The target was a DUF1659 domain-containing protein from Eubacteriales.

Target sequence: MSVEAIKYDSDLVLKVQTGTDPGTVEPVVKLRRYTRVKPEATHEAVHAVGEAIAGLQVHPLVEITRQDDLRLEAG

Starting minibinder sequence: SNPFLDGMTFEEFLEYLVFLLRGVFDPIEEFGKKLEELFRKVRDLISRKASLEEVKRVSSEFASKHPIFTDILEKFVLTVERAQ

The predicted pose of the binder on its target:
Amino acid sequence: MSVEAIKYDSDLVLKVQTGTDPGTVEPVVKLRRYTRVKPEATHEAVHAVGEAIAGLQVHPLVEITRQDDLRLEAG
Amino acid sequence: SNPFLDGMTFEEFLEYLVFLLRGVFDPIEEFGKKLEELFRKVRDLISRKASLEEVKRVSSEFASKHPIFTDILEKFVLTVERAQ
Repeated sequence: MSVEAIKYDSDLVLKVQTGTDPGTVEPVVKLRRYTRVKPEATHEAVHAVGEAIAGLQVHPLVEITRQDDLRLEAG
Repeated sequence: SNPFLDGMTFEEFLEYLVFLLRGVFDPIEEFGKKLEELFRKVRDLISRKASLEEVKRVSSEFASKHPIFTDILEKFVLTVERAQ
């Protein structure tokens, strides 16, 4: 019995810093989600998009994540 | 600071992003479609040498319809403001 993971959707998520908490001095962050990334898009291409979006907006980029949706199927 | 803006105008970098999205996002995806519309508006404003006041108005109207672009449009307005 083998089980395959079939990637059927993907999201690009940027974490950006929108401020700093004056009490704790910790960064205030927000997530920016861009849905419907092609499952077959390379991590390099997705990362390049994330960097480009970050360069076109005012908030410092903290992190780029890719979140994949997987369907598990028995072979 | 963002190293991707070195040597490129805001308009050129926006065009680059439009190009990158076509290889990465599903063609029915709303962000990509609306980004292309935004690029056309930015190019129009720049080619017409629109006033800062008009740039702010058009940007505010677009951001109210498509809030996902609020941060990008804030950057655009700041870029125009600093160029004047």

All structures and binding outcomes here are computed predictions, not measurements.

## Variant 1: F4R and L14V

By the model's reckoning, the F4R/L14V variant was a far weaker binder than the starting design. Binder F4, in helix 1, had rested against target E51, and binder L14, in helix 2, against target L56. The mutant could not be placed reliably on the target, so its contacts were unknown, and neither mutation could be blamed alone.

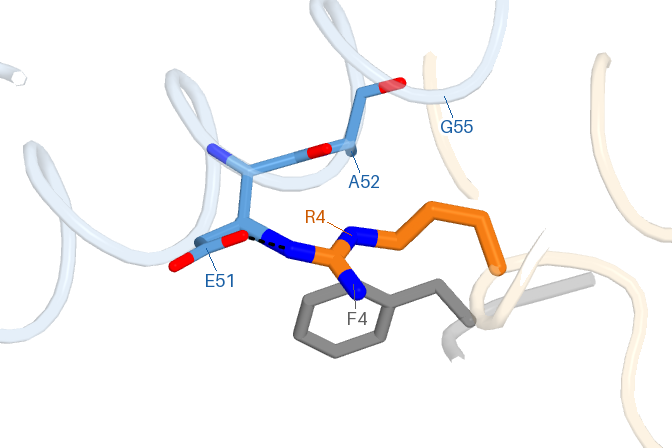
F4R near target E51, A52 and G55, with the old side chain gray, the new one orange and target residues blue. Dashes in these pictures mark polar contacts in a single prediction; the text follows the consensus of the predictions, so the two can differ.

## Variant 2: L14V and L20A

The predicted interaction of the L14V/L20A variant lost much strength against the starting design. Binder V14 no longer held target L56, and binder A20 only grazed target V49, where leucine had covered both A48 and V49. Shortening both side chains probably left this nonpolar target helix poorly covered.

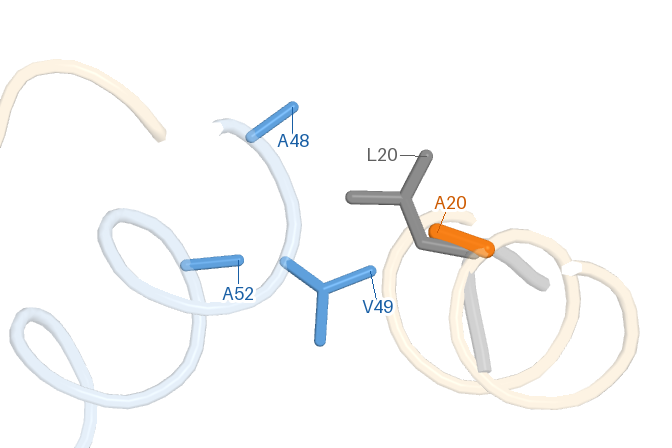
L20A beside target A48, V49 and A52.

## Variant 3: I72W

Carrying I72W, the modeled complex appeared far less stable than that of the starting design. Binder I72, in helix 5, had leaned on target L56. The much larger tryptophan may not have fitted, though no dependable structure emerged to confirm this.

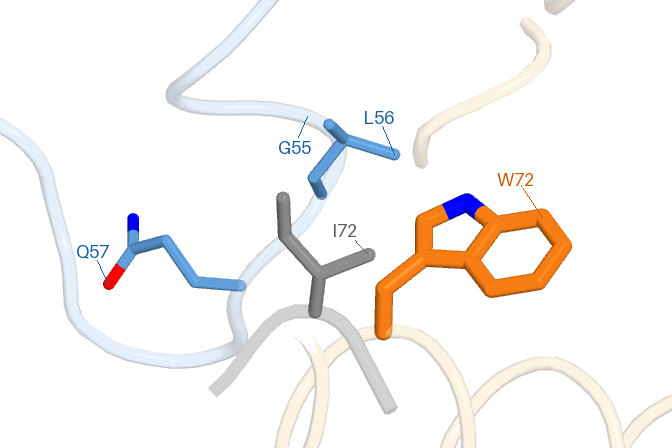
I72W with target G55, L56 and Q57.

## Variant 4: I72L

For the I72L variant, predicted affinity fell far below that of the starting design. Leucine still reached target L56, but binder F13 and L14 lost contact with target G55 and L56, respectively, and binder D71 lost its hydrogen bond to target H59. Leucine branches one carbon farther from the backbone than isoleucine, so shape seemed to matter here beyond hydrophobicity.

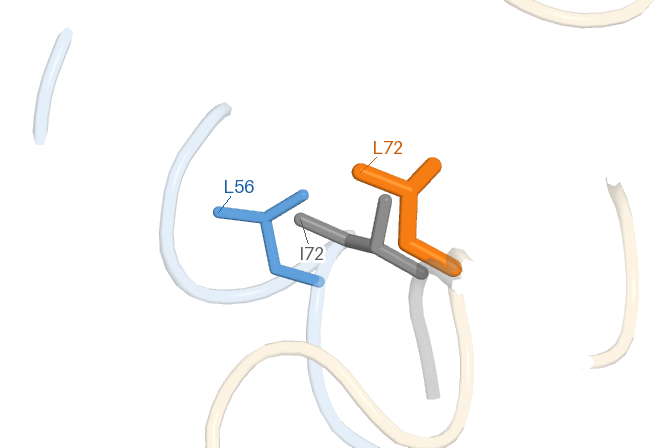
I72L at target L56, with the old binder superimposed on the new pose.

## Variant 5: E74F

The model judged the E74F variant a much weaker binder than the starting design, which remained the best design so far. Binder E74 had lain against target V58. A nonpolar ring might seem a natural partner for valine, but the variant's binding arrangement was too uncertain to explain the loss.

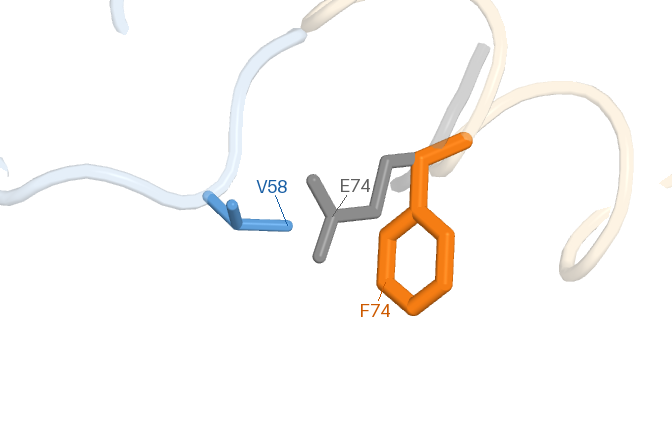
E74F next to target V58.

## Variant 6: F13K

The interaction made by the F13K variant gained predicted strength over the starting design, and the mutation was carried forward. Phenylalanine had touched target A52, G55 and L56. Lysine kept the L56 contact and hydrogen-bonded to the G55 backbone, as suits a long hydrocarbon stem with an amine tip. Binder N2 and L5 also engaged target E51, and binder L17 reached target V49, suggesting that removing the ring let its neighbors settle.

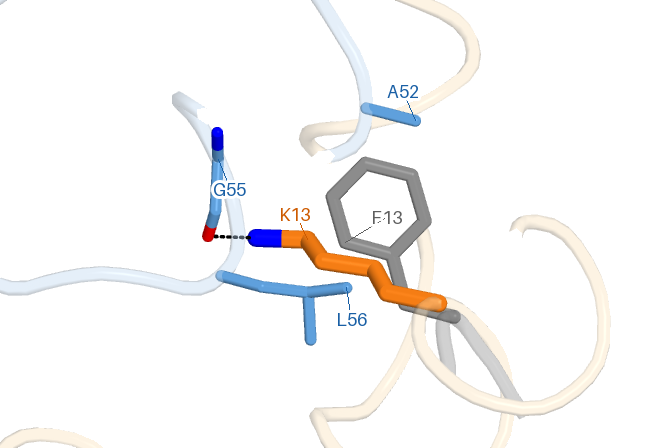
F13K alongside target A52, G55 and L56.

## Variant 7: K13M

With K13M, the modeled complex appeared about as stable as that of the best design so far, which kept K13. Methionine touched target G55 and L56 without the backbone hydrogen bond. The advantage over phenylalanine therefore probably came from a slim, flexible side chain more than from that bond.

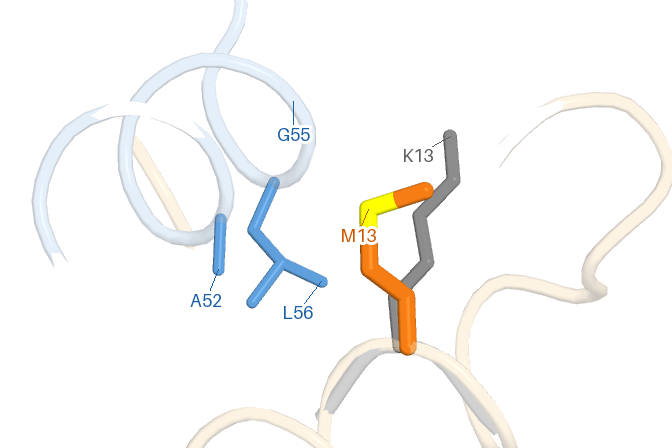
K13M facing target A52, G55 and L56.

## Variant 8: E29F and I72H

For the E29F/I72H variant, computed affinity fell relative to the best design so far. Binder F29 preserved the contact with target R36, and binder H72 touched target Q57 as well as L56, while binder K13 lost its hydrogen bond to target G55. Earlier results cast suspicion on position 72, but this pair did not isolate it.

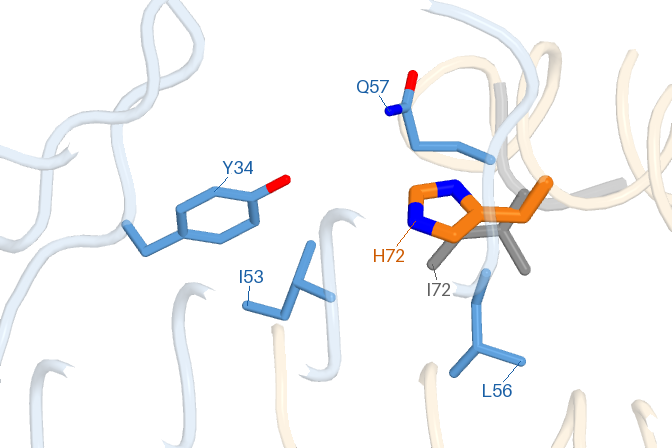
I72H among target Y34, I53, L56 and Q57.

## Variant 9: L20F

In the model's estimate, the L20F variant bound about as well as the best design so far, and it was not kept. Leucine had covered target A48 and V49, whereas the ring only brushed V49, which also lost contact with binder L17 and L21. New contacts from binder F25 to target L12 and from binder D26 to target R36 may have compensated.

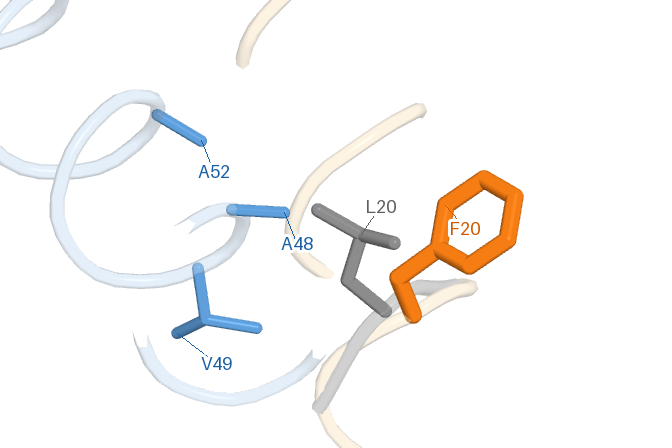
L20F near target A48, V49 and A52.

## Variant 10: L5F

The L5F variant's predicted interaction gained strength over the best design so far, and L5F was retained alongside F13K. Leucine had touched target E51, while phenylalanine lay over target A52 and G55. Such small residues leave a shallow patch on a helix, which plausibly suited a flat ring. The gain came even though binder N2 and K13 lost their hydrogen bonds to target E51 and G55.

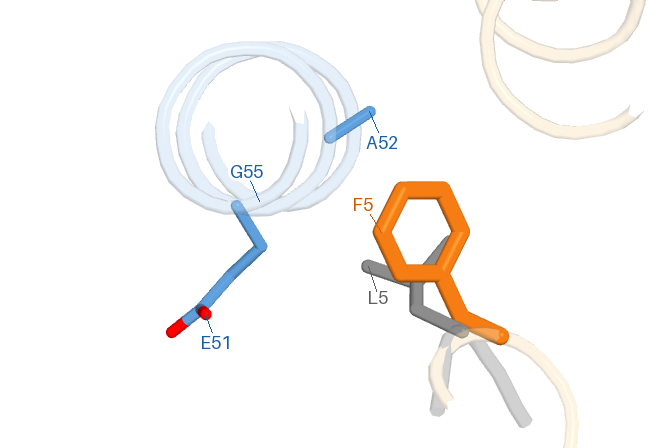
L5F with target E51, A52 and G55.

## Variant 11: I72R

Carrying I72R, the computed complex appeared far less stable than that of the best design so far. Isoleucine had sat against target L56, and with arginine the model found no trustworthy placement. A long, charged side chain was presumably hard to accommodate at this nonpolar spot.

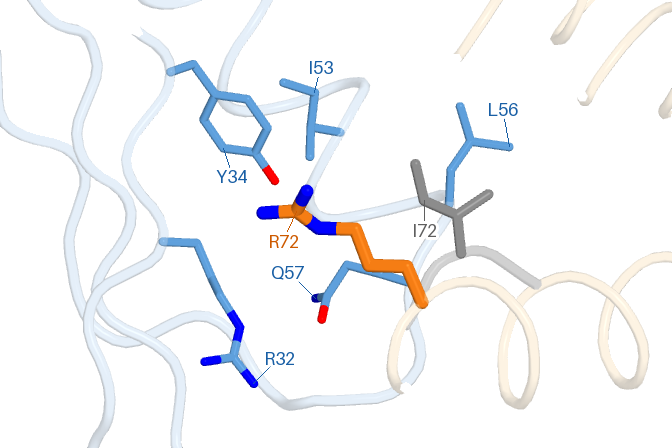
I72R laid onto the earlier design's pose, with target R32, Y34, I53, L56 and Q57.

## Variant 12: D26E

For the D26E variant, expected affinity stayed about level with the best design so far, which was unchanged. This binder loop residue kept its backbone hydrogen bond with target R36 but traded the salt bridge for packing against target R36 and K38. It also approached the like-charged target E40, so gains and penalties may have canceled.

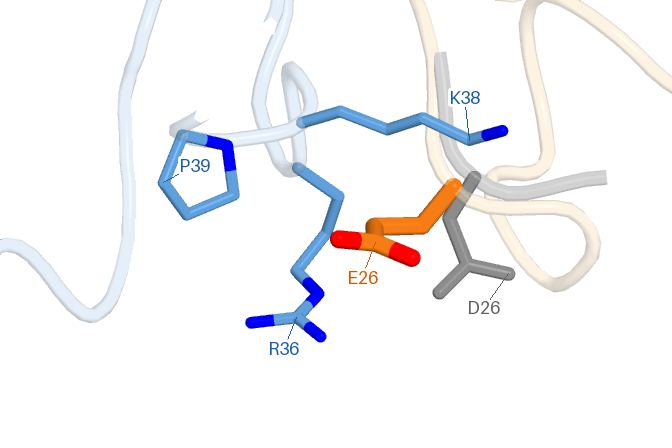
D26E beside target R36, K38 and P39.

## Variant 13: E29R

The model rated the E29R variant about as good a binder as the best design so far, so E29 stayed. Glutamate had rested on target R36, whereas arginine put a like charge nearby, and binder D26 lost both its salt bridge and its backbone hydrogen bond to that residue. Binder V24 gained contact with target V37, but the contacts did not readily explain the tolerance.

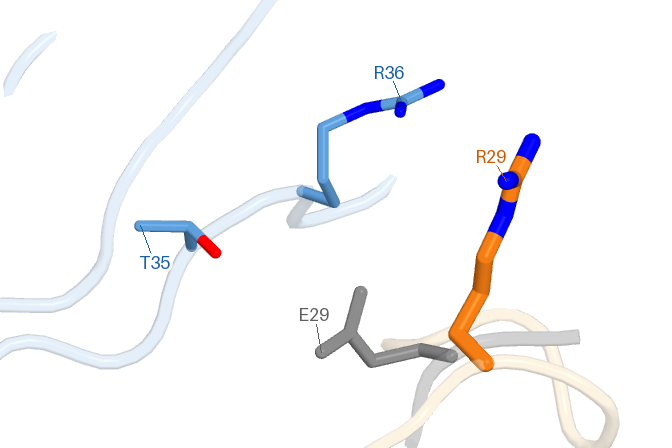
E29R near target T35 and R36.

## Variant 14: D26S and E74Y

The modeled interaction of the D26S/E74Y variant lost strength against the best design so far. Binder S26 held the backbone hydrogen bond with target R36 but could not form the salt bridge. Binder Y74 still touched target V58, while binder D71 came away from target H59. Either site could have been responsible, although the result with E74F hinted that aromatic rings fitted position 74 poorly.

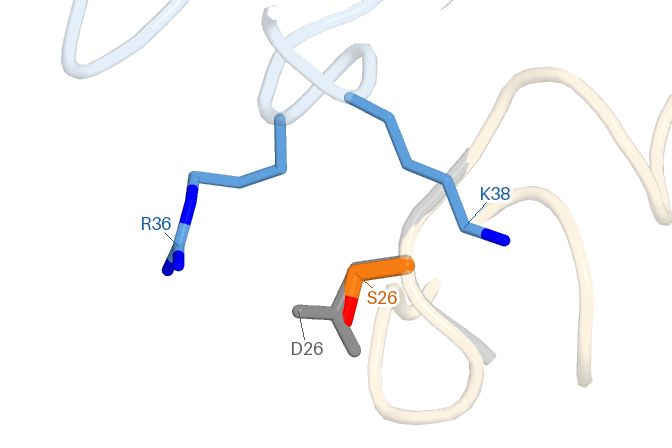
D26S with target R36 and K38.

## Variant 15: I72T

With I72T, the predicted complex appeared about as stable as that of the best design so far, which kept I72. Threonine maintained the contact with target L56 and added a hydrogen bond to its backbone. Like isoleucine, and unlike the other replacements here, threonine branches at its first side-chain carbon, which suggested that this compact shape was what the site needed.

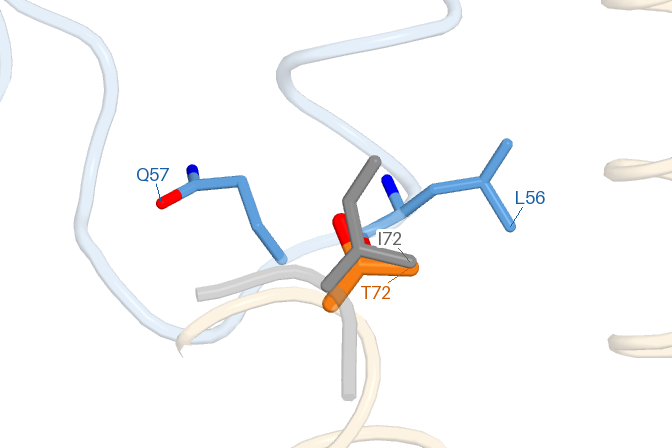
I72T next to target L56 and Q57.

## Variant 16: D26Q and E29S

For the D26Q/E29S variant, predicted affinity rose above that of the best design so far, and both mutations were kept. Binder Q26 gave up the salt bridge with target R36 but retained the backbone hydrogen bond. It also lay along target R36, V37 and K38, and hydrogen-bonded to target D9 and the V37 backbone. Binder S29 only skimmed target T35 and R36, while binder I28 moved against R36. A neutral amide can donate hydrogen bonds where a carboxylate cannot, which may have helped, but neither mutation was tested alone.

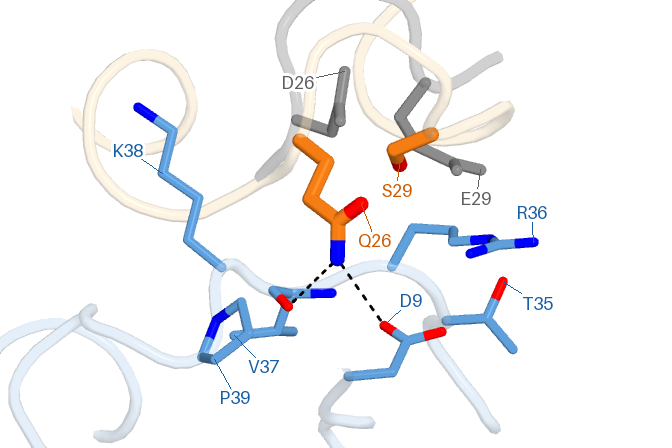
D26Q and E29S with target D9, T35, R36, V37, K38 and P39.

## Variant 17: D71Y

By the model's reckoning, the D71Y variant roughly equaled the best design so far, and it was not adopted. Aspartate had made a salt bridge with target R32 and a hydrogen bond to target H59. Tyrosine instead spread over target V16, T18, R32 and H59, and the backbones of binder P67 and I68 bonded to target R32. Binder I72 lost touch with target L56, so the new contacts seemed only to offset the losses.

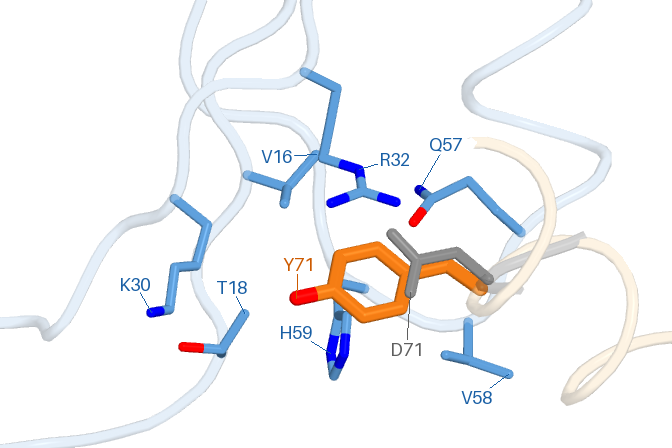
D71Y amid target V16, T18, R32, H59 and neighboring residues.

## The resulting design and what the target wants

The best design overall carried L5F, F13K, D26Q and E29S, and was predicted to bind far more strongly than the starting design.

Final sequence: SNPFFDGMTFEEKLEYLVFLLRGVFQPISEFGKKLEELFRKVRDLISRKASLEEVKRVSSEFASKHPIFTDILEKFVLTVERAQ

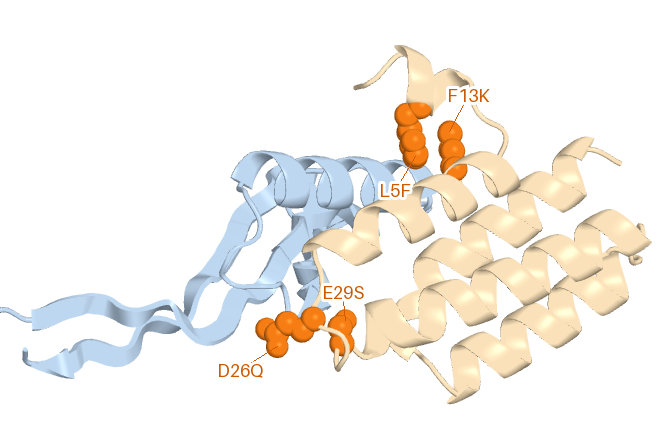
The whole final complex, with the target pale blue, the binder pale orange and the side chains that differ from the start as orange spheres.

The predictions favored nonpolar cover for the target helix from A45 to L56, supplied by binder F10, L14, L17, L20, L21, V24, F31 and I72. Beside it, binder R22, V24 and Q26 made backbone hydrogen bonds to the target's R36–K38 loop, binder F25 and I68 met target Y34, and binder D71, E74 and K75 lined the target's Q57–H59 loop. Many of these positions were never varied, so their roles rested on modeled contacts alone.

Among the binder positions tested, the predictions preferred an aromatic ring at 5, a flexible lysine or methionine at 13, glutamine at 26 paired with serine at 29, and a compact, branched isoleucine or threonine at 72. They disfavored leucine, tryptophan or arginine at 72, phenylalanine at 74, and L14V combined with either F4R or L20A. Salt bridges to target R32 and R36 could each be exchanged for other contacts, so the predictions seemed to favor a close fit of shape, especially around target L56, over the pairing of charges.